# Reading an antibody interface on PhnA

Target, the alkylphosphonate utilization operon protein PhnA from Gammaproteobacteria: MSMCAHEWTAAESDAAQAEEQDAVIRDAVGNELQDGDTVTVIKDLKVKGSSTVIKVGTKAKGIRLLPDASDGHDIDCKLDGFGPMKLKSSVVKKA

Starting antibody Fv, numbered sequentially along each chain: VH: EVQLLESGGGLVQPGGSLRLSCAVSGISIINRAFNWVRQAPGKGLEWIGIIRLLGGTDYATWAKGRFTISRDNSKNTVYLQMNSLRAEDTAVYYCARRRRGLTGRTTIDLWGQGTLVTVSS VL: DIQMTQSPSSVSASVGDRVTITCQSSPSDGEILVSWYQQKPGKAPKLLIYETSNLQSGVPSRFSGSGSGTDFTLTISSLQPEDFATYYCGGSDESSWAWTFGGGTKVEIK

In silico complex, binder last:
């Protein structure tokens, strides 16, 4: 039987289940990402300083992970149709 | 279960130095970030600094130059080196994990129980 | 480094009351997200809310967080005896790893 988070206050150990989010970069559905993967944007994204929108389905190949990004943009990539871009792993899916 | 255990606190004279340890069990410190936070008696929480996933460090402006955070991966331990200590450095010192949230921004989520440092002549 | 101004510094409330605590950050060009912490005497703080509005696993649903820009709120919808504690906001702007805590709010039984 897997442990649940029922003892988070008395056994700070259940917070350890959330640590997988800290140590491993995962896509929006929980797949582990690695350098070189291909990802697909899963929702429309606004481009800062532009009226253009990155549409659902846009792909990036050969991604590089940026685990040390303070703003949460943990994917460096070249996005089809947009060029170099930083993305959040929470808005992509591994292809 | 993940636990953070601070040690190394005690009484130290003004001008002295002290190194605190944060022993981490239940996970590896590799590719994880840890903060030091202090709390003077009867006062609020004060962030000191962080050692980030890849080993870089950042400090509160007031802590730069006197406090240094480091780690030893082979001992699964994070350190706080404190130099030129003053009475106002008297506090409970906490080690705390910085973790990624759902949108990729980070938070301080897991705290040790703290170790008391008293700076007194 | 951003600054956090937390109010009120204390509140006296009865079991069942709705309690609201606010935290206001200094201005920033980047997005600010806050977390909320509960601390009881002699104990380490514990996380209640992260990324402004996300409930930490195992925290009762009577705790909620909201806000945007520079203004953030922790709400306890129906105060329970175990909720008498000191509460802190803490956060960062997206451009920095630096962290700042508010001054705390002591919630006392009336």
């Amino acid at each position: 039987m897997s442990m649940c988070a029922h003892e988070w206050t008395a056994a700070e150990s259940d917070a350890a289940q959330a640590e997988e989010q800290d140590a491993v970069i995962r896509d929006a559905v929980g797949n582990e990402l690695q350098d070189g993967d291909t990802v697909t944007v899963i929702k429309d994204l606004k481009v800062k300083g532009s009226s253009t929108v990155i549409k659902v389905g846009t792909k990036a190949k050969g991604i590089r992970l940026l685990p040390d990004a303070s703003d949460g943009h943990d994917i460096d990539c070249k996005l089809d149709g947009f060029g170099p871009m930083k993305l959040k792993s929470s808005v992509v899916k591994k292809a | 279960e993940v636990q953070l255990l601070e040690s190394g606190g005690g009484l130290v004279q003004p001008g002295g130095s002290l190194r605190l340890s944060c022993a981490v069990s239940g996970i590896s410190i590799i590719n994880r970030a840890f903060n030091w936070v202090r709390q003077a008696p009867g006062k609020g929480l004060e962030w000191i600094g962080i050692i980030r996933l890849l080993g870089g460090t950042d400090y509160a402006t007031w802590a730069k130059g006197r406090f240094t955070i480091s780690r030893d991966n082979s001992k699964n331990t994070v350190y706080l080196q404190m130099n030129s200590l003053r009475a106002e450095d008297t506090a409970v010192y906490y080690c705390a994990r910085r973790r990624r949230g759902l949108t990729g921004r980070t938070t301080i989520d897991l705290w040790g129980q703290g170790t008391l440092v008293t700076v007194s002549s | 480094d951003i600054q956090m101004t937390q109010s009120p510094s204390s509140v006296s409330a009865s079991v069942g009351d709705r309690v609201t605590i606010t935290c206001q950050s200094s201005p920033s060009d980047g997005e600010i997200l806050v977390s909320w912490y509960q601390q009881k005497p002699g104990k380490a703080p514990k996380l209640l809310i992260y990324e402004t509005s996300n409930l930490q696993s195992g925290v009762p649903s009577r705790f909620s967080g909201s806000g945007s820009g520079t203004d953030f709120t922790l709400t306890i919808s129906s105060l329970q005896p175990e909720d008498f504690a000191t509460y802190y906001c803490g956060g960062s702007d997206e451009s920095s790893w630096a962290w700042t805590f508010g001054g705390g709010t002591k919630v006392e039984i009336k």

All structures and binding effects here are model predictions, not experimental findings.

## CDR-H3 and CDR-L3

Would you keep a variant with threonine in place of VH Gly104, or drop it? Drop it; predicted binding falls far below that of the reference, the best design so far. Glycine only grazes target Gly72, and the variant has no reliable pose. That faint contact does not explain the loss.

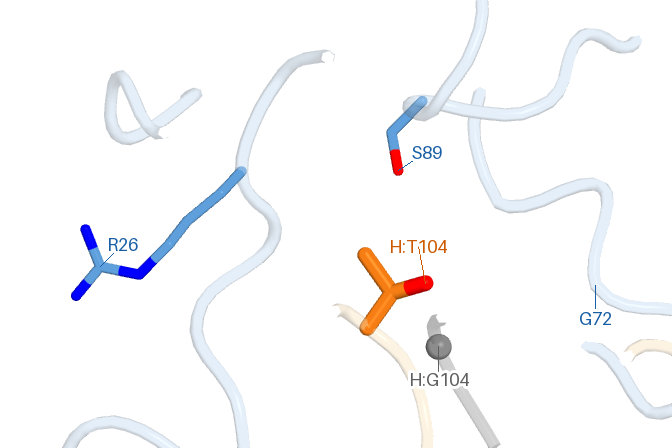
Threonine in place of VH Gly104 near target Gly72 and Ser89, with old side chains gray, new ones orange and target residues blue. The close-ups each come from a single predicted structure, whose polar contacts are dashed; the text goes by what most predictions agree on, which may be fewer bonds.

With leucine in place of VL Trp97, would the complex be more or less stable? Far less stable, the model predicts. Tryptophan lies against target Asp68, Ala69 and Ser70 and hydrogen-bonds to the Asp68 backbone. Leucine yields no dependable pose, probably because it lacks the broad ring and its NH donor.

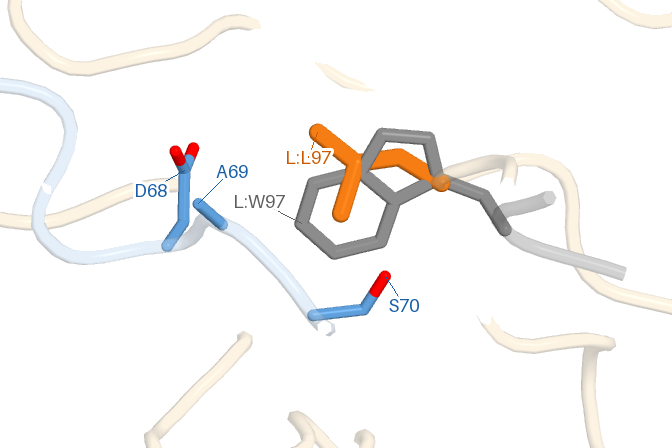
Leucine in place of VL Trp97, beside target Asp68, Ala69 and Ser70.

A variant with methionine in place of VH Arg100 binds about as well as the reference: true or false? False; it is predicted to bind far worse. Arginine forms a salt bridge with target Asp74 and hydrogen bonds with Asp22 and the Pro67 backbone. Methionine leaves the pose uncertain, suggesting that this acidic patch needs a charged hydrogen-bond donor.

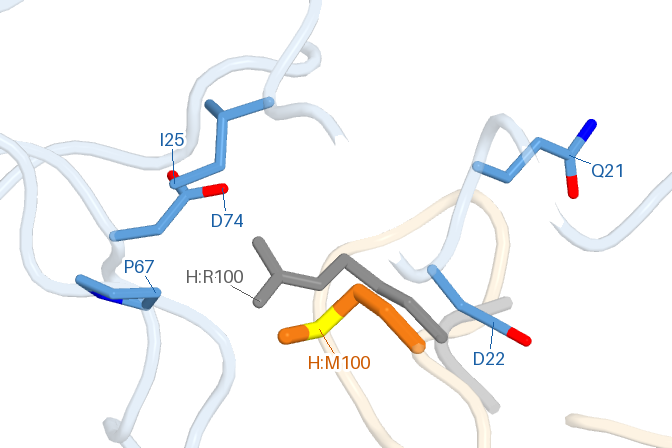
Methionine in place of VH Arg100, overlaid on the reference pose near target Asp22, Pro67 and Asp74.

Would you keep methionine in place of both VH Ile27 and VL Ser96, with arginine in place of VL Trp97? Drop them; computed binding suffers badly, with no trustworthy pose. Ile27 only brushes target Glu19, while Ser96 makes a backbone hydrogen bond to target Ser70. Given the leucine result, losing Trp97 may be enough to explain it.

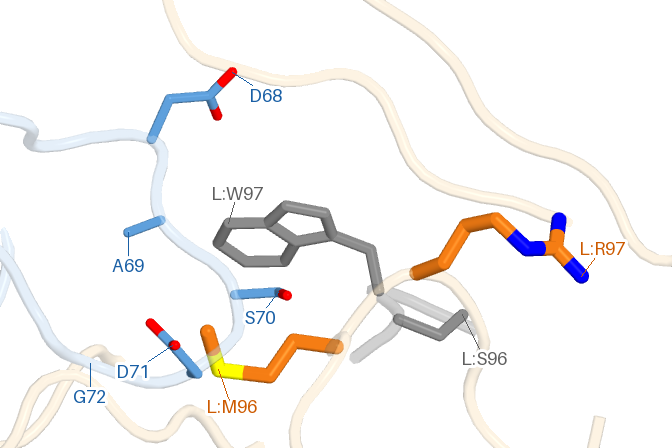
Arginine in place of VL Trp97 and methionine in place of VL Ser96, overlaid on the reference pose along target Asp68 to Gly72.

## CDR-H2 and its neighbours

Would phenylalanine in place of VH Leu54 make the complex more or less stable? More stable, by prediction, and this becomes the reference. Leucine rests on target Asp68, whereas phenylalanine also reaches Pro67. Aromatic rings pair well with proline, which plausibly accounts for the gain.

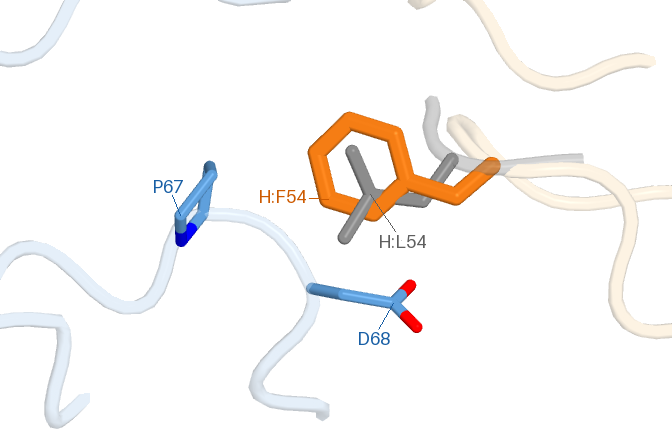
Phenylalanine in place of VH Leu54, beside target Pro67 and Asp68.

Proline in place of VH Arg52, lysine in place of VH Leu53 and asparagine in place of VH Arg98 leave binding about equal: true or false? False; modelled binding is much weaker, and no pose is convincing. Proline cannot reproduce Arg52's salt bridge to target Asp68, and lysine puts a charge where leucine meets target Pro67. Arg98 only skims target Asp22, but the step cannot apportion blame.

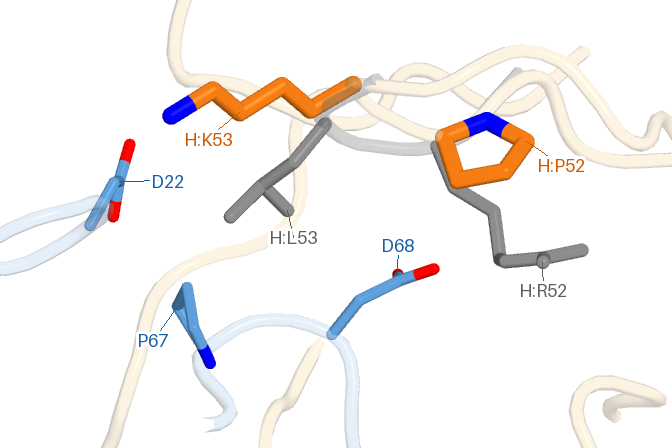
Proline in place of VH Arg52 and lysine in place of VH Leu53, overlaid on the reference pose near target Asp22, Pro67 and Asp68.

Would you keep phenylalanine in place of VH Asn31, methionine in place of VH Leu53 and tryptophan in place of VH Thr103? Drop them; expected binding falls sharply, without a settled pose. Asn31 sits against target Ala23 and Leu53 against Pro67, while Thr103 grazes Gly72 and Lys88. The two added rings may crowd the interface, though neither is tested alone.

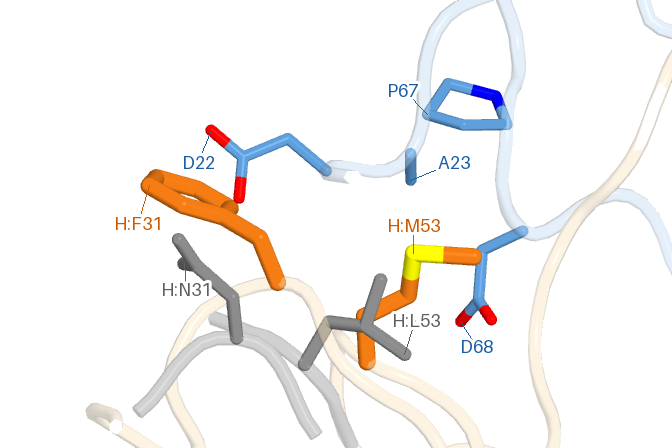
Methionine in place of VH Leu53 and phenylalanine in place of VH Asn31, near target Asp22, Ala23, Pro67 and Asp68.

With isoleucine in place of VH Leu53, proline in place of VH Leu102 and threonine in place of VH Gly104, is the complex more or less stable? More stable in the model, so all three enter the reference. Isoleucine extends leucine's contact with target Pro67 to Asp22, Ala23 and Asp68. Proline, like leucine, hardly meets target Ser90. Threonine hydrogen-bonds to the target's Gly72 backbone and rests on Gly72 and Asp74, and VL Glu31 gains a salt bridge to target Lys88.

Threonine alone fared badly in the starting design, so its effect seems to depend on context. Perhaps the nearby proline reshapes the loop to accommodate it.

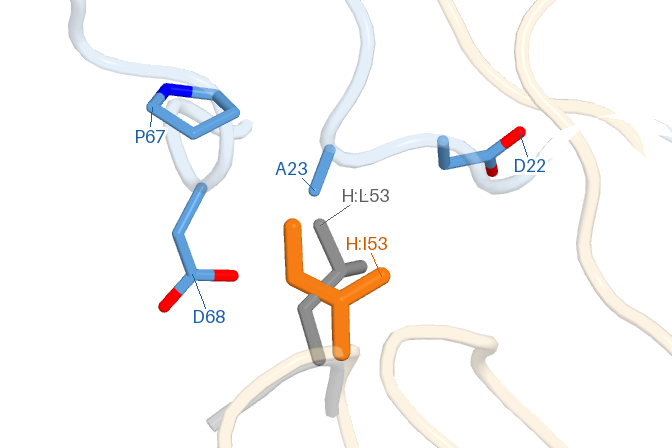
Isoleucine in place of VH Leu53, beside target Asp22, Ala23, Pro67 and Asp68.

## Around the CDR-H3 arginines

Glutamate in place of VH Arg99, asparagine in place of VH Thr104 and asparagine in place of VL Asp29 leave binding about equal: true or false? False; predicted binding is far worse. Position 99 loses its contact with target Ala18, the pose shifts, and VH Ile30 and Asn31 let go of target Gln21. Asn104 keeps the Gly72 bond and adds hydrogen bonds to target Asp74 and Ser89, while VL position 29 still just brushes target Lys48. Charge reversal near the target's acidic residues may outweigh the new bonds.

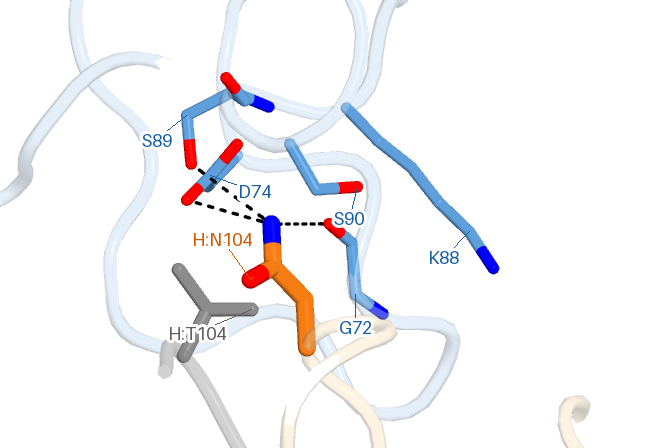
Asparagine in place of VH Thr104, near target Gly72, Asp74 and Ser89.

Would you keep lysine in place of VH Arg99, tryptophan in place of VH Arg105 and histidine in place of VL Glu94? Drop them; modelled binding suffers greatly. Lysine trades target Ala18 for a salt bridge with Asp22, and tryptophan leaves Asp71 for Asp22 and the Pro67 backbone. Histidine preserves the contacts with target Ser70 and Asp71. Elsewhere, VH Ile53 loses target Asp22 and the Lys88 salt bridge disappears. The new contacts apparently fail to make up for the old.

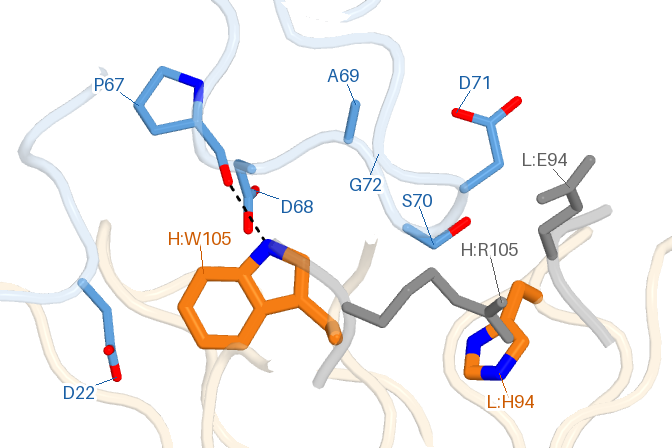
Tryptophan in place of VH Arg105 and histidine in place of VL Glu94, near target Asp22 and Pro67 to Gly72.

Would asparagine in place of VH Arg52, methionine in place of VH Phe54 and tyrosine in place of VH Arg97 make the complex more or less stable? Much less stable, by prediction, with no credible pose. The arginines form salt bridges to target Asp68 and Glu19, and the phenyl ring covers Ala23, Pro67 and Asp68. Removing both charges and that ring probably costs too much at once.

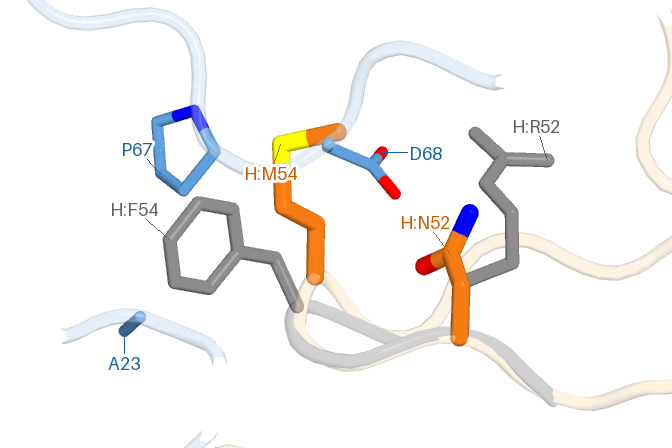
Methionine in place of VH Phe54 and asparagine in place of VH Arg52, overlaid on the reference pose near target Ala23, Pro67 and Asp68.

Threonine in place of VH Ile30, lysine in place of VH Arg100 and glutamine in place of VL Tyr50 leave binding about equal: true or false? False; computed binding improves, and this becomes the reference. Lysine keeps the positive charge and the hold on target Asp22, exchanging a backbone partner, Pro67, for Val24. Threonine retains the backbone bond to target Gln21, and VL position 50 has no lasting contact either way. VH Thr103 gains a backbone bond to target Lys88, although the Lys88 salt bridge and Ile53's contact with Asp22 go. No single replacement can be credited.

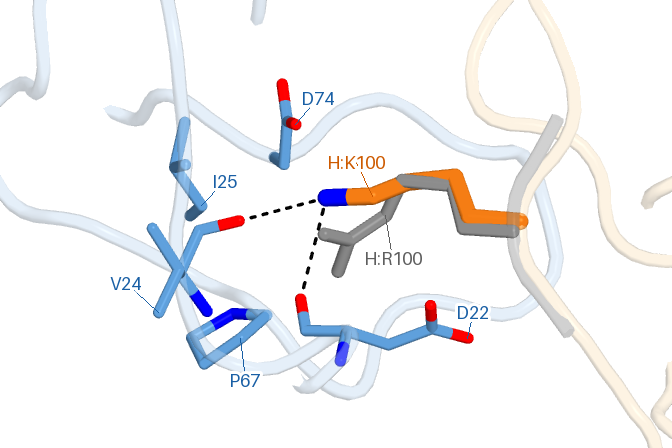
Lysine in place of VH Arg100, near target Asp22, Val24 and Pro67.

## The rim and the central loops

Would you keep asparagine in place of VL Asp29 on its own? Either way; predicted binding hardly shifts, and the reference stands. Aspartate only grazes target Lys48, and asparagine makes no persistent contact. This suggests the same replacement contributed little to the earlier loss.

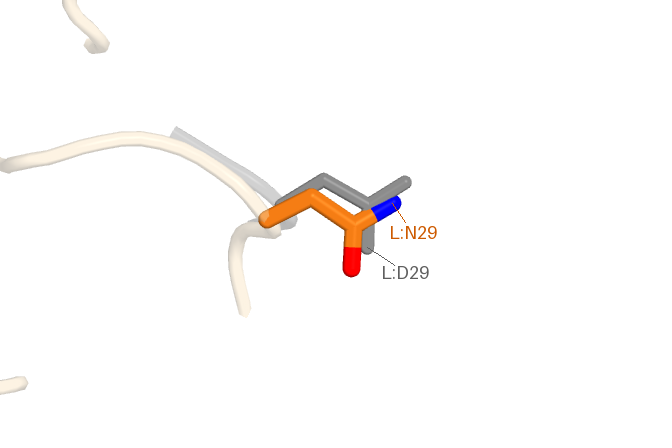
Asparagine in place of VL Asp29, with no target residue close enough to draw.

With tyrosine in place of VH Phe54, isoleucine in place of VH Lys100 and leucine in place of VH Thr103, is the complex more or less stable? Far less stable in the model, which finds no reliable pose. Tyrosine adds a hydroxyl to the ring covering target Pro67, and leucine enlarges the residue bonded to target Lys88. Isoleucine removes the charge beside target Asp22, echoing the methionine result and making position 100 a likely cause.

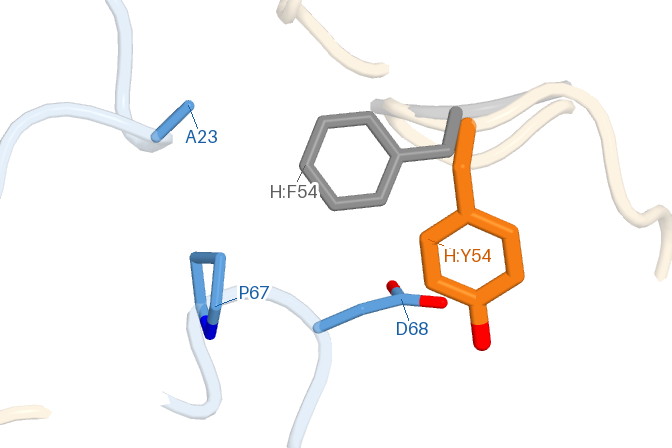
Tyrosine in place of VH Phe54, overlaid on the reference pose near target Ala23, Pro67 and Asp68.

Arginine in place of VL Ser96 leaves binding about equal: true or false? False; expected binding is far weaker, and the pose is uncertain. Serine now only brushes target Ser70, so lost contacts do not explain this. Evidently, nearby target acids, Asp68 and Asp71, do not guarantee that a positive charge helps.

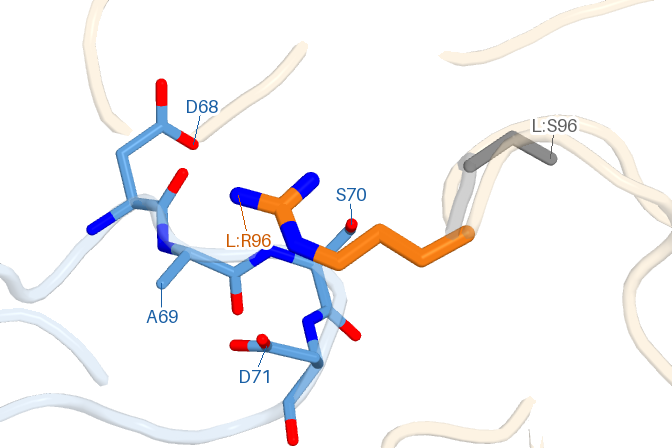
Arginine in place of VL Ser96, overlaid on the reference pose along target Asp68 to Asp71.

Would you keep phenylalanine in place of VH Arg32, glutamine in place of VL Ser95 and tyrosine in place of VL Ser96? Either way; predicted binding is about equal, so the reference stays. Phenylalanine exchanges contacts with target Glu19 and Gln21 for Glu20 and Asp22. VH Arg99 gains a salt bridge to target Glu20, while hydrogen bonds to Gln21 are lost, changes that seem to cancel. Both VL positions still just skim target Ser70, so bulk alone is unlikely to explain the arginine result at 96.

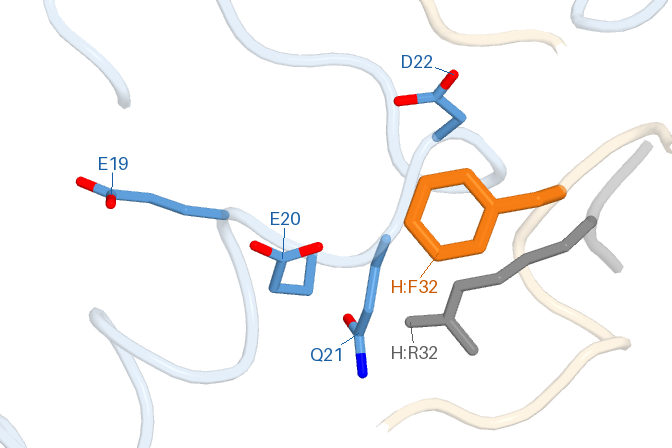
Phenylalanine in place of VH Arg32, along target Glu19 to Asp22.

## What PhnA asks of a binder

The best design carries VH Thr30, Ile53, Phe54, Lys100, Pro102 and Thr104, plus VL Gln50. It is predicted to bind far better than the start, with a moderately confident interface.

Its sequence: VH: EVQLLESGGGLVQPGGSLRLSCAVSGISITNRAFNWVRQAPGKGLEWIGIIRIFGGTDYATWAKGRFTISRDNSKNTVYLQMNSLRAEDTAVYYCARRRKGPTTRTTIDLWGQGTLVTVSS VL: DIQMTQSPSSVSASVGDRVTITCQSSPSDGEILVSWYQQKPGKAPKLLIQETSNLQSGVPSRFSGSGSGTDFTLTISSLQPEDFATYYCGGSDESSWAWTFGGGTKVEIK

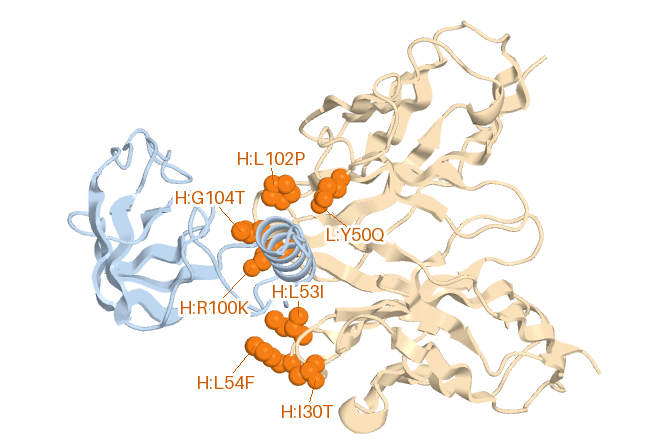
The final complex, with the target pale blue, the binder pale orange and side chains that differ from the start as orange spheres.

The predictions favor positive side chains at particular sites on this acidic surface: VH Arg52 at target Asp68, VH Arg97 at Glu19, and lysine or arginine at VH 100 beside Asp22. They also favor keeping VH Arg99 at target Ala18 and VH Arg105 at Asp71, though these two, like Arg52 and Arg97, change only in combinations.

Nonpolar cover comes from VH Ile53 and Phe54 over target Ala23, Pro67 and Asp68, and from VL Trp97 along Asp68 to Ser70. Hydrogen bonds tie VH 30 to 32 to target Glu19 and Gln21, VH Thr103 and Thr104 to Lys88 and Gly72, and VL Glu94 to Ser70 and Asp71.

The predictions argue against losing the VL Trp97 ring, putting a hydrophobic residue at VH 100, placing arginine at VL 96, or introducing VH Thr104 without its accompanying replacements.